# A nanobody interface on a Perkinsus olseni DUF4833 protein

A methionine on one of the target's helices formed a landmark of the binding site, where the first and second complementarity-determining regions (CDR1 and CDR2) of a 115-residue nanobody met. The target was a DUF4833 domain-containing protein from Perkinsus olseni, possibly one domain of it. All structures and outcomes came from computational prediction, and none was measured at the bench.

Target sequence: MSALKVFEAAPDATGFDNSQPVSLHNMIPAPYDSPALISRQQRLYDQNAMVFIITRNKNDNTVCYRAKFSSPGVFDKEQPIEAYWMDFVKYKDPEMSEEKCRSDLIWIEKKMAYGISATPTSTPNRLKLHLVALPSRDVFLTVDKDGRPRAETQYKGKTVYLLRIYVEAKENLIGVPTVKWVNVHCLDPETGREIVEKIKP

Starting nanobody: EVQLVESGGGLVQAGESLRLSCAASGSISGSEYAGWYRQPPGKQREGVAAINRYDSTLYAESVKGRFAISKANAKNTVYLQMNSLRPEDTAVYYCKVQFFKDSYWGQGTQVTVSS

Predicted structure:
Amino acid sequence: MSALKVFEAAPDATGFDNSQPVSLHNMIPAPYDSPALISRQQRLYDQNAMVFIITRNKNDNTVCYRAKFSSPGVFDKEQPIEAYWMDFVKYKDPEMSEEKCRSDLIWIEKKMAYGISATPTSTPNRLKLHLVALPSRDVFLTVDKDGRPRAETQYKGKTVYLLRIYVEAKENLIGVPTVKWVNVHCLDPETGREIVEKIKP
Amino acid sequence: EVQLVESGGGLVQAGESLRLSCAASGSISGSEYAGWYRQPPGKQREGVAAINRYDSTLYAESVKGRFAISKANAKNTVYLQMNSLRPEDTAVYYCKVQFFKDSYWGQGTQVTVSS
Repeated sequence: MSALKVFEAAPDATGFDNSQPVSLHNMIPAPYDSPALISRQQRLYDQNAMVFIITRNKNDNTVCYRAKFSSPGVFDKEQPIEAYWMDFVKYKDPEMSEEKCRSDLIWIEKKMAYGISATPTSTPNRLKLHLVALPSRDVFLTVDKDGRPRAETQYKGKTVYLLRIYVEAKENLIGVPTVKWVNVHCLDPETGREIVEKIKP
Repeated sequence: EVQLVESGGGLVQAGESLRLSCAASGSISGSEYAGWYRQPPGKQREGVAAINRYDSTLYAESVKGRFAISKANAKNTVYLQMNSLRPEDTAVYYCKVQFFKDSYWGQGTQVTVSS
């Protein structure tokens, strides 16, 4: 952590249970106070195929990255991972079905912002991801021991699972919001603890 | 109040060049992408060029090789260099910045290319 500008929970000092896997629910910082938004995002993570999401403060829209399988534990060869919006700004009712809230990325969003593709590696059922939102980071789509799809990446020599990219932006009364920093939330599968990497733009 | 301000439009002869500027009142460094759109007389607005936060670019087929998009993050400004202009490039040109499903548009600047 010495080179990181990130706060890690101090589980033994703060009373966090470090013996439990960090769920996506526990990794969502309270940038939105609405219980409805928290519940909606938690339901996304409860689905076995959800790999990671991109969120920001003060805008409930959520970019989802969902794995697709052709058979149990085997990624679909044509489209092993898909990206789409959950339009939680337009569909504010927390009881609205996910099918109604989902909208496709338009072609310019795929190409310029949130698109994702995958290419094979020498290891069967391990795919290199090409994420437009994080193009410099090596990320690999795999299946863990419990059959859950994971986005593996490296953090200071450790293999970790990408769970969330959180954008903290300052709203302006006039003009485009200003990005202050980006948190990359990862799970360390060896310890079960959250690692949060802060990136300044 | 206007969040983006375009400038640099005008009347030119075919074959000449213009450089459009779009000054943003907020930061563009973290935006998903910025771009230029145009609305020819009597037609729908169409995409011209886009540039993302990693300087990857897209161009409409009709302008490839003639137009170049760029940005200066320190100045919060997006540029469109338009070379070898043709009468069909006549349009109101609009700047756009996209941030997390929110679109920010300028008021437009007129470009007229006479033959």

Numbering ran sequentially along each chain and followed no antibody scheme. Each variant was built on and compared with the incumbent, the best design up to that point.

## The strands and the Met112 helix

The variant with K101H and Y104I scored below the starting design. In the binder's CDR3, His101 kept the lysine's packing on target Asn61 and Trp85, but Ile104 reached only target Val176, whereas the tyrosine had also covered Pro177. Binder Phe100 lost its backbone hydrogen bond to target Asn59 as well. Reduced coverage of the proline may have contributed.

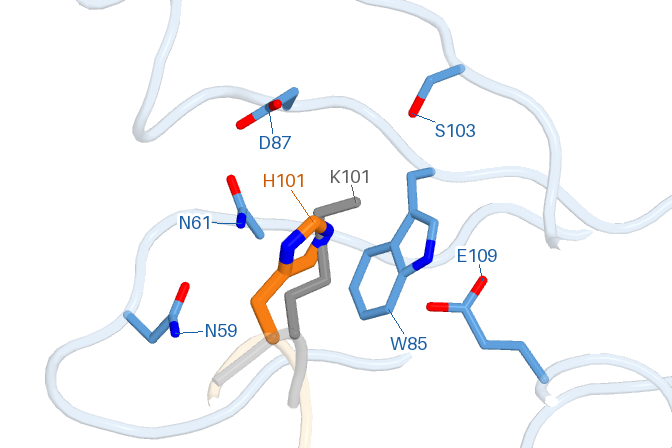
K101H near target Asn61 and Trp85, with the old side chain in gray, the new one in orange and target residues in blue. In every panel, a dashed line is a polar contact in that particular model; the text counts only contacts that most of the models share.

With E32S and Y33E in CDR1, predicted affinity decreased sharply, and the complex could not be modelled reliably. Binder Glu32 had packed on target Ala113 and Tyr114 and hydrogen-bonded to the latter, while binder Tyr33 had rested on target Ile108 and Met112. Serine may have been too short for that bond, and glutamate was a poor chemical match for the nonpolar pair.

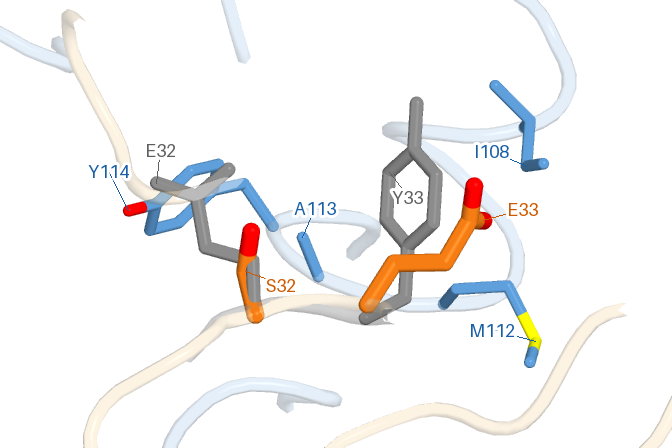
Y33E and E32S laid onto the earlier design's pose, beside target Ile108, Met112, Ala113 and Tyr114.

Combining S27T, L58W and F99Y was expected to reduce affinity. In CDR2, Leu58 had spanned target Trp107, Lys111 and Met112, but the bulkier tryptophan met only Trp107. Binder Tyr99 retained the phenylalanine's partners, target Arg56, Ala169, Pro177 and Val179, and binder position 27 moved from target Thr178 to Val176. Gains and losses elsewhere left the cause uncertain.

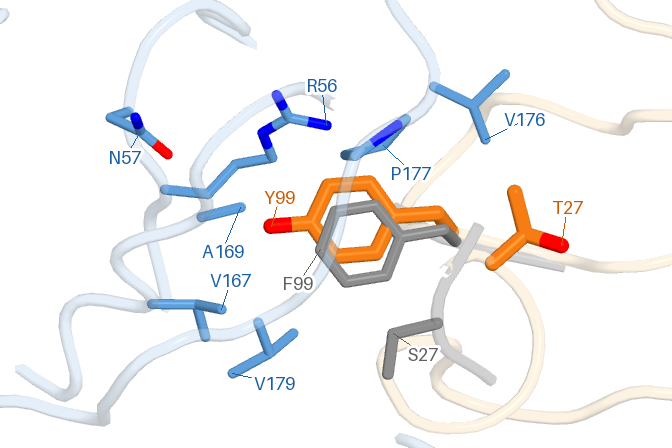
F99Y and S27T with target Arg56, Ala169, Val176, Pro177 and Val179.

S27L with K101T left predicted affinity essentially unchanged. Binder Leu27 gave up the serine's contact with target Thr178, while binder Thr101 preserved the packing on target Asn61 and Trp85 and added hydrogen bonds to Asn59 and Asn61. These bonds may have offset the losses, which included binder Phe100's contact with target Ile54 and its backbone bond to Asn59.

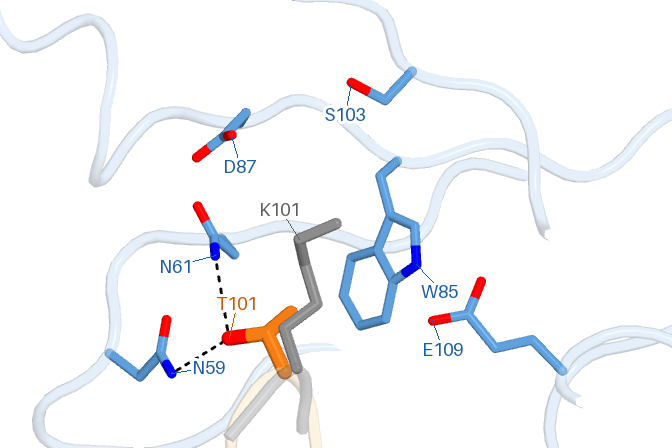
K101T near target Asn59, Asn61 and Trp85.

A variant carrying N52L, F100S and Y104L scored far below the incumbent and yielded no dependable binding geometry. Binder Phe100 had nestled among target Ile54, Thr55, Arg56, Asn59, Asn61, Val63, Trp85 and Tyr114, a pocket that serine could hardly fill. Leucine also could not reproduce the side-chain hydrogen bond from binder Asn52 to the backbone of target Met112, and binder Tyr104 lost the ring that had lain on target Val176 and Pro177. Any of these changes could have contributed.

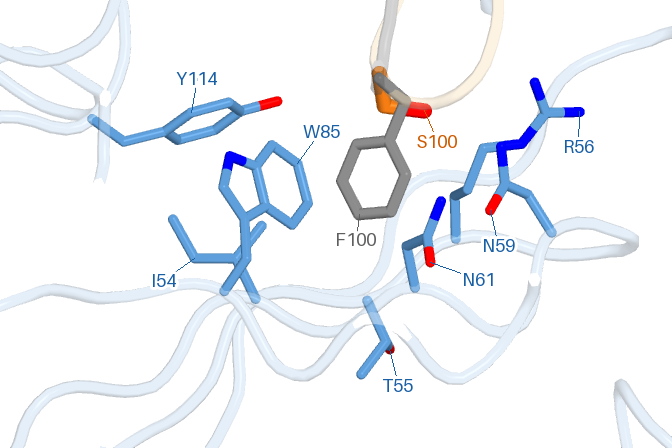
F100S laid onto the earlier design's pose, among target Ile54, Thr55, Arg56, Trp85 and Tyr114.

## Target Tyr114 and the loops around the site

The E32D and Y104H variant scored level with the incumbent. Although shorter than glutamate, binder Asp32 kept the packing on target Ala113 and Tyr114 and the hydrogen bond to Tyr114. Binder His104 covered target Val176 and Pro177 as tyrosine had. Retaining a carboxylate and a flat ring apparently preserved both patches.

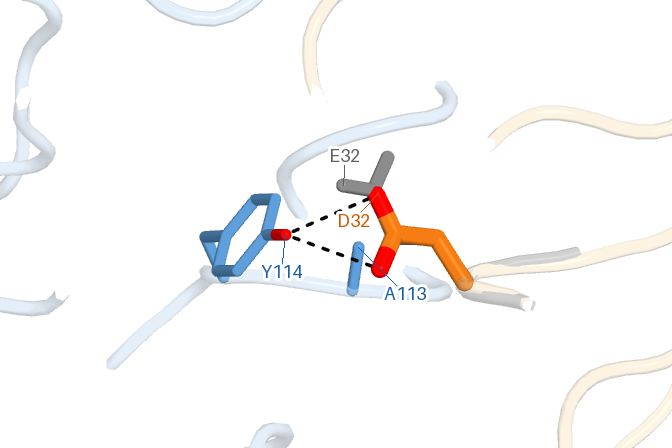
E32D beside target Ala113 and Tyr114.

E32N and Y104D, at the same positions, were expected to reduce affinity greatly. The binder's placement became uncertain, so new contacts could not be assigned. Asparagine removed the charge from the residue facing target Tyr114, while aspartate introduced one opposite the nonpolar target Val176 and Pro177. Either change might explain the contrast with the preceding variant.

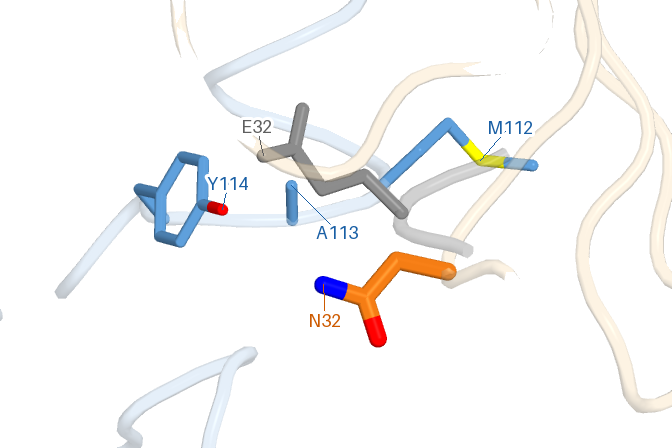
E32N with target Met112, Ala113 and Tyr114.

Predicted affinity decreased steeply with G30M, I51T and Y54S. Binder Tyr54 had hydrogen-bonded to the backbone of target Ala133 and packed on Pro135, whereas serine only grazed the proline and was probably too short for this loop. Binder Met30 gained packing on target Thr178. Binder Thr51, like the isoleucine, was marginal to target Met112, although an effect on the nanobody's own fold remained possible.

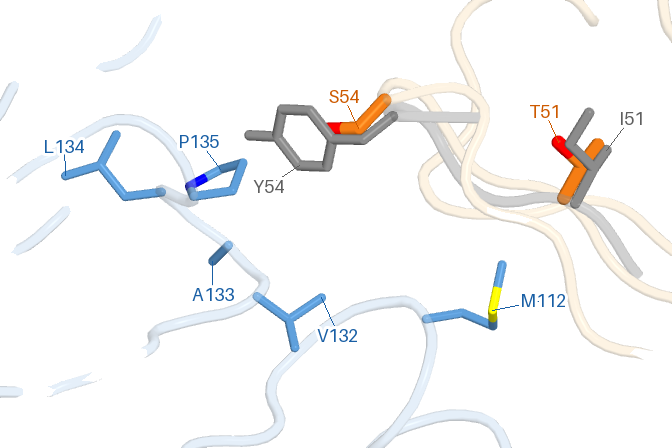
Y54S and I51T with target Met112, Ala133 and Pro135.

Together, G30V, E32D and Y33L increased predicted affinity, and this variant became the incumbent. Binder Val30 packed on target Thr178 and Val179, where glycine had offered almost nothing. Binder Leu33 maintained nonpolar contact with target Ile108 and Met112, and binder Asp32 kept the bond to target Tyr114. In CDR3, Gln98 gained a hydrogen bond to target Glu109 and Lys101 a salt bridge with target Asp87, although Phe100 lost contact with target Asn59. Since E32D had appeared in a neutral variant, the hydrophobic edits were the likelier contributors, but neither was tested alone.

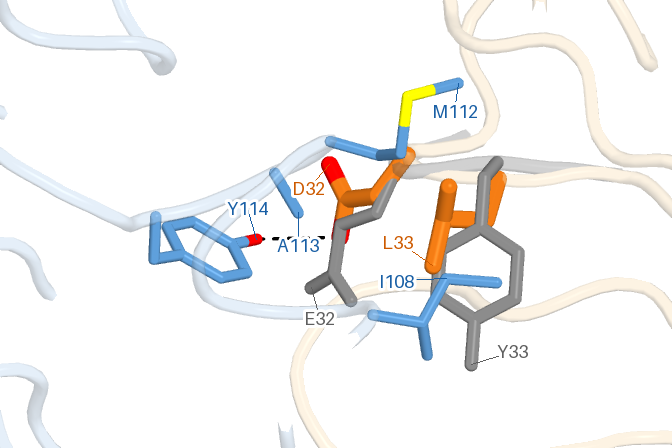
E32D and Y33L beside target Ile108, Met112, Ala113 and Tyr114.

The variant adding S31W and Y54R scored above that incumbent and replaced it. Binder Ser31 had lacked a stable partner, but tryptophan laid its broad ring on target Val176 and Pro177, plausibly burying more nonpolar surface. Binder Arg54 lost the tyrosine's contacts with target Ala133 yet still packed on Pro135, suggesting that a long side chain could serve where serine had fallen short. Binder Val2 also formed a main-chain hydrogen bond with target Ile174, while binder Ser25 lost its bond to that residue.

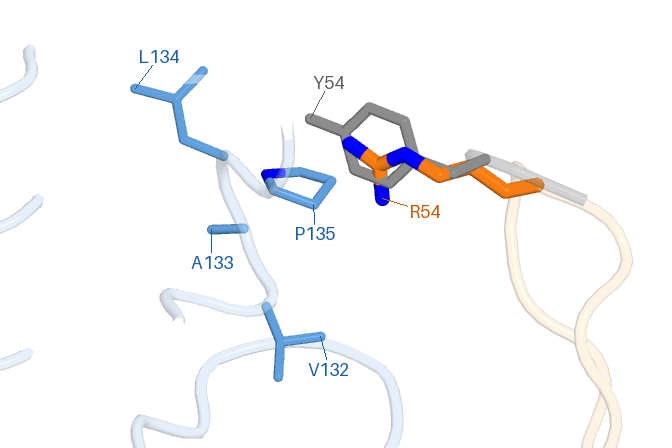
Y54R beside target Val132, Ala133, Leu134 and Pro135.

## CDR2 and the neighboring loops

N52E with D102G produced a large decrease in predicted affinity and no trustworthy model of the complex. Binder Asn52 had hydrogen-bonded to the backbone of target Met112, and binder Asp102 to target Asn59. Glutamate lacked asparagine's donor group, which would matter if the partner was a backbone carbonyl. Glycine removed the side chain at position 102 and may have loosened CDR3.

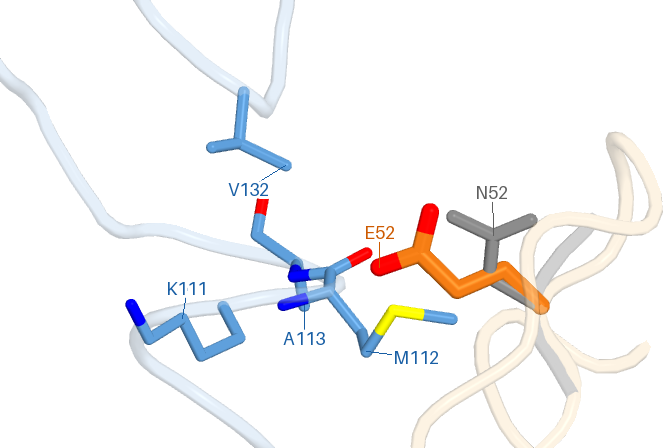
N52E laid onto the earlier design's pose, near target Lys111, Met112 and Ala113.

Introducing D32R and S56D was expected to reduce affinity substantially. Binder Arg32 found no lasting partner in place of the aspartate's bond to target Tyr114, and binder Lys101 no longer packed on target Asp87. Binder Asp56, like the serine, only brushed target Met112. The result was consistent with a preference for a carboxylate at position 32, although the added charge at 56 could also have mattered.

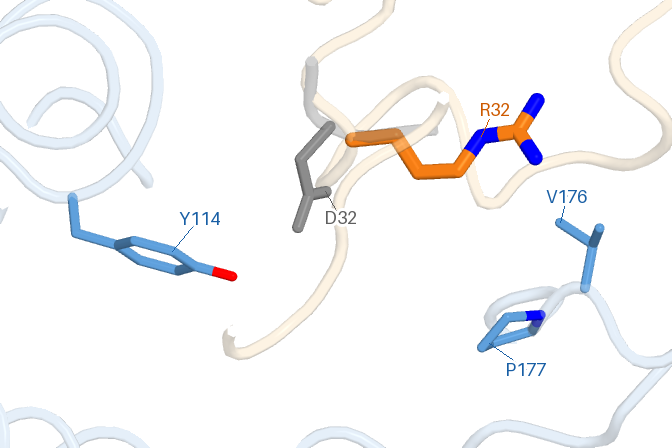
D32R with target Tyr114, Val176 and Pro177.

The A50S and F100P variant scored far below the incumbent, with no well-defined binding mode. Serine added a hydroxyl where binder Ala50 had packed on target Ile108. Proline constrained the CDR3 backbone and removed the aromatic ring from the pocket lined by target Ile54, Val63 and Trp85. As with F100S, loss of that ring was a likely but unisolated cause.

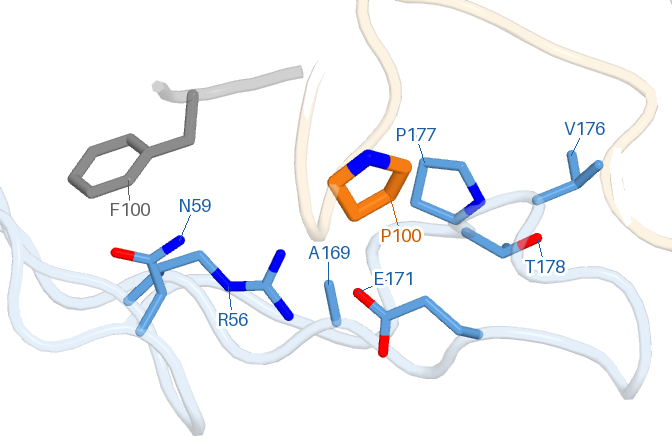
F100P laid onto the earlier design's pose, with target Arg56, Asn59, Ala169 and Pro177.

For I51D, S56T and Y104F, predicted affinity decreased markedly, a result the contacts explained poorly. Binder Thr56 gained packing on target Met112, Phe104 lost only the tyrosine's faint contact with target Gly175, and Ala50 came away from target Ile108. Binder Asp51 remained peripheral to the target. Because this position usually points into a nanobody's core, a charge there may have disturbed the support for CDR2.

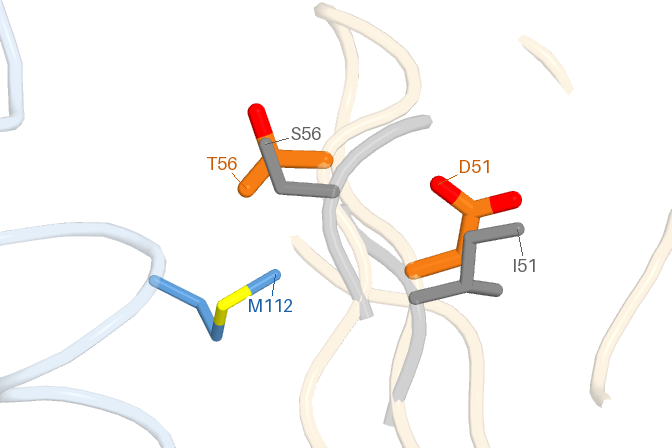
S56T and I51D near target Met112.

R53S with L58A was expected to enhance affinity, and the variant became the incumbent. Binder Arg53 had scarcely reached target Val179, whereas serine hydrogen-bonded to target Ser2. Binder Ala58 kept contact with target Lys111 and Met112 but gave up the leucine's contacts with Trp107 and Ile108. Binder Asp32 exchanged its bond to target Tyr114 for bonds to Ser2 and the Ala3 backbone, and binder Phe100 also left Tyr114. The smaller side chains may have allowed the nanobody to settle against the target's N-terminus.

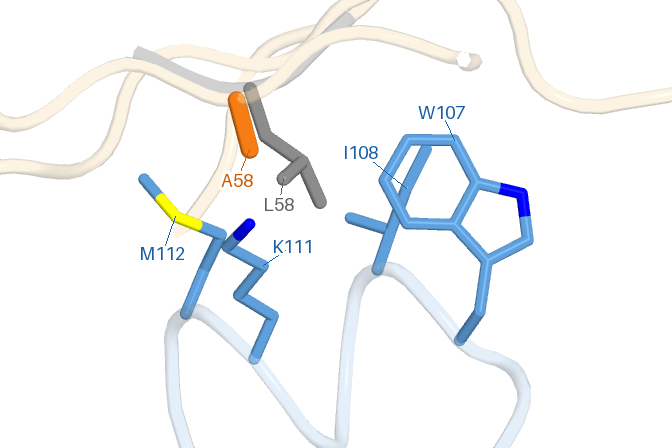
L58A beside target Trp107, Ile108, Lys111 and Met112.

## The resulting interface

This last incumbent was the best design overall. It carried G30V, S31W, E32D, Y33L, R53S, Y54R and L58A, scored far above the start and had a confidently predicted interface.

Final nanobody: EVQLVESGGGLVQAGESLRLSCAASGSISVWDLAGWYRQPPGKQREGVAAINSRDSTAYAESVKGRFAISKANAKNTVYLQMNSLRPEDTAVYYCKVQFFKDSYWGQGTQVTVSS

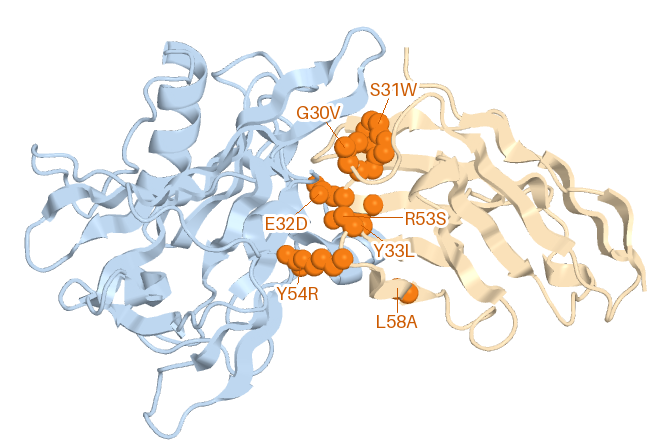
The final complex, with the target in pale blue, the binder in pale orange and side chains that differ from the start as orange spheres.

The predictions favored an aromatic CDR3 against the target's strands, with binder Phe100 in the Trp85 pocket and Phe99 against target Arg56, Ala169, Pro177 and Val179. Nonpolar side chains suited binder positions 30 and 31, over target Pro177, and position 33, against target Ile108 and Met112.

Polar contacts surrounded this packing in the final model. Binder Asn52 bonded to the target Met112 backbone, Asp32 and Ser53 engaged the target's N-terminus, Gln98 bonded to target Glu109, and Asp102 formed a salt bridge with target Arg56. The long binder Arg54 reached target Pro135 and the backbones of Leu4, Val132 and Ala133, and paired with Glu8. Small residues were favored at binder positions 53 and 58.

Because edits came in groups, these preferences remained inferences. The predictions argued against removing the binder's Phe100 ring, the Asn52 amide or the carboxylate at 32, against placing acids opposite nonpolar target surface, and against polar replacements for binder Ile51.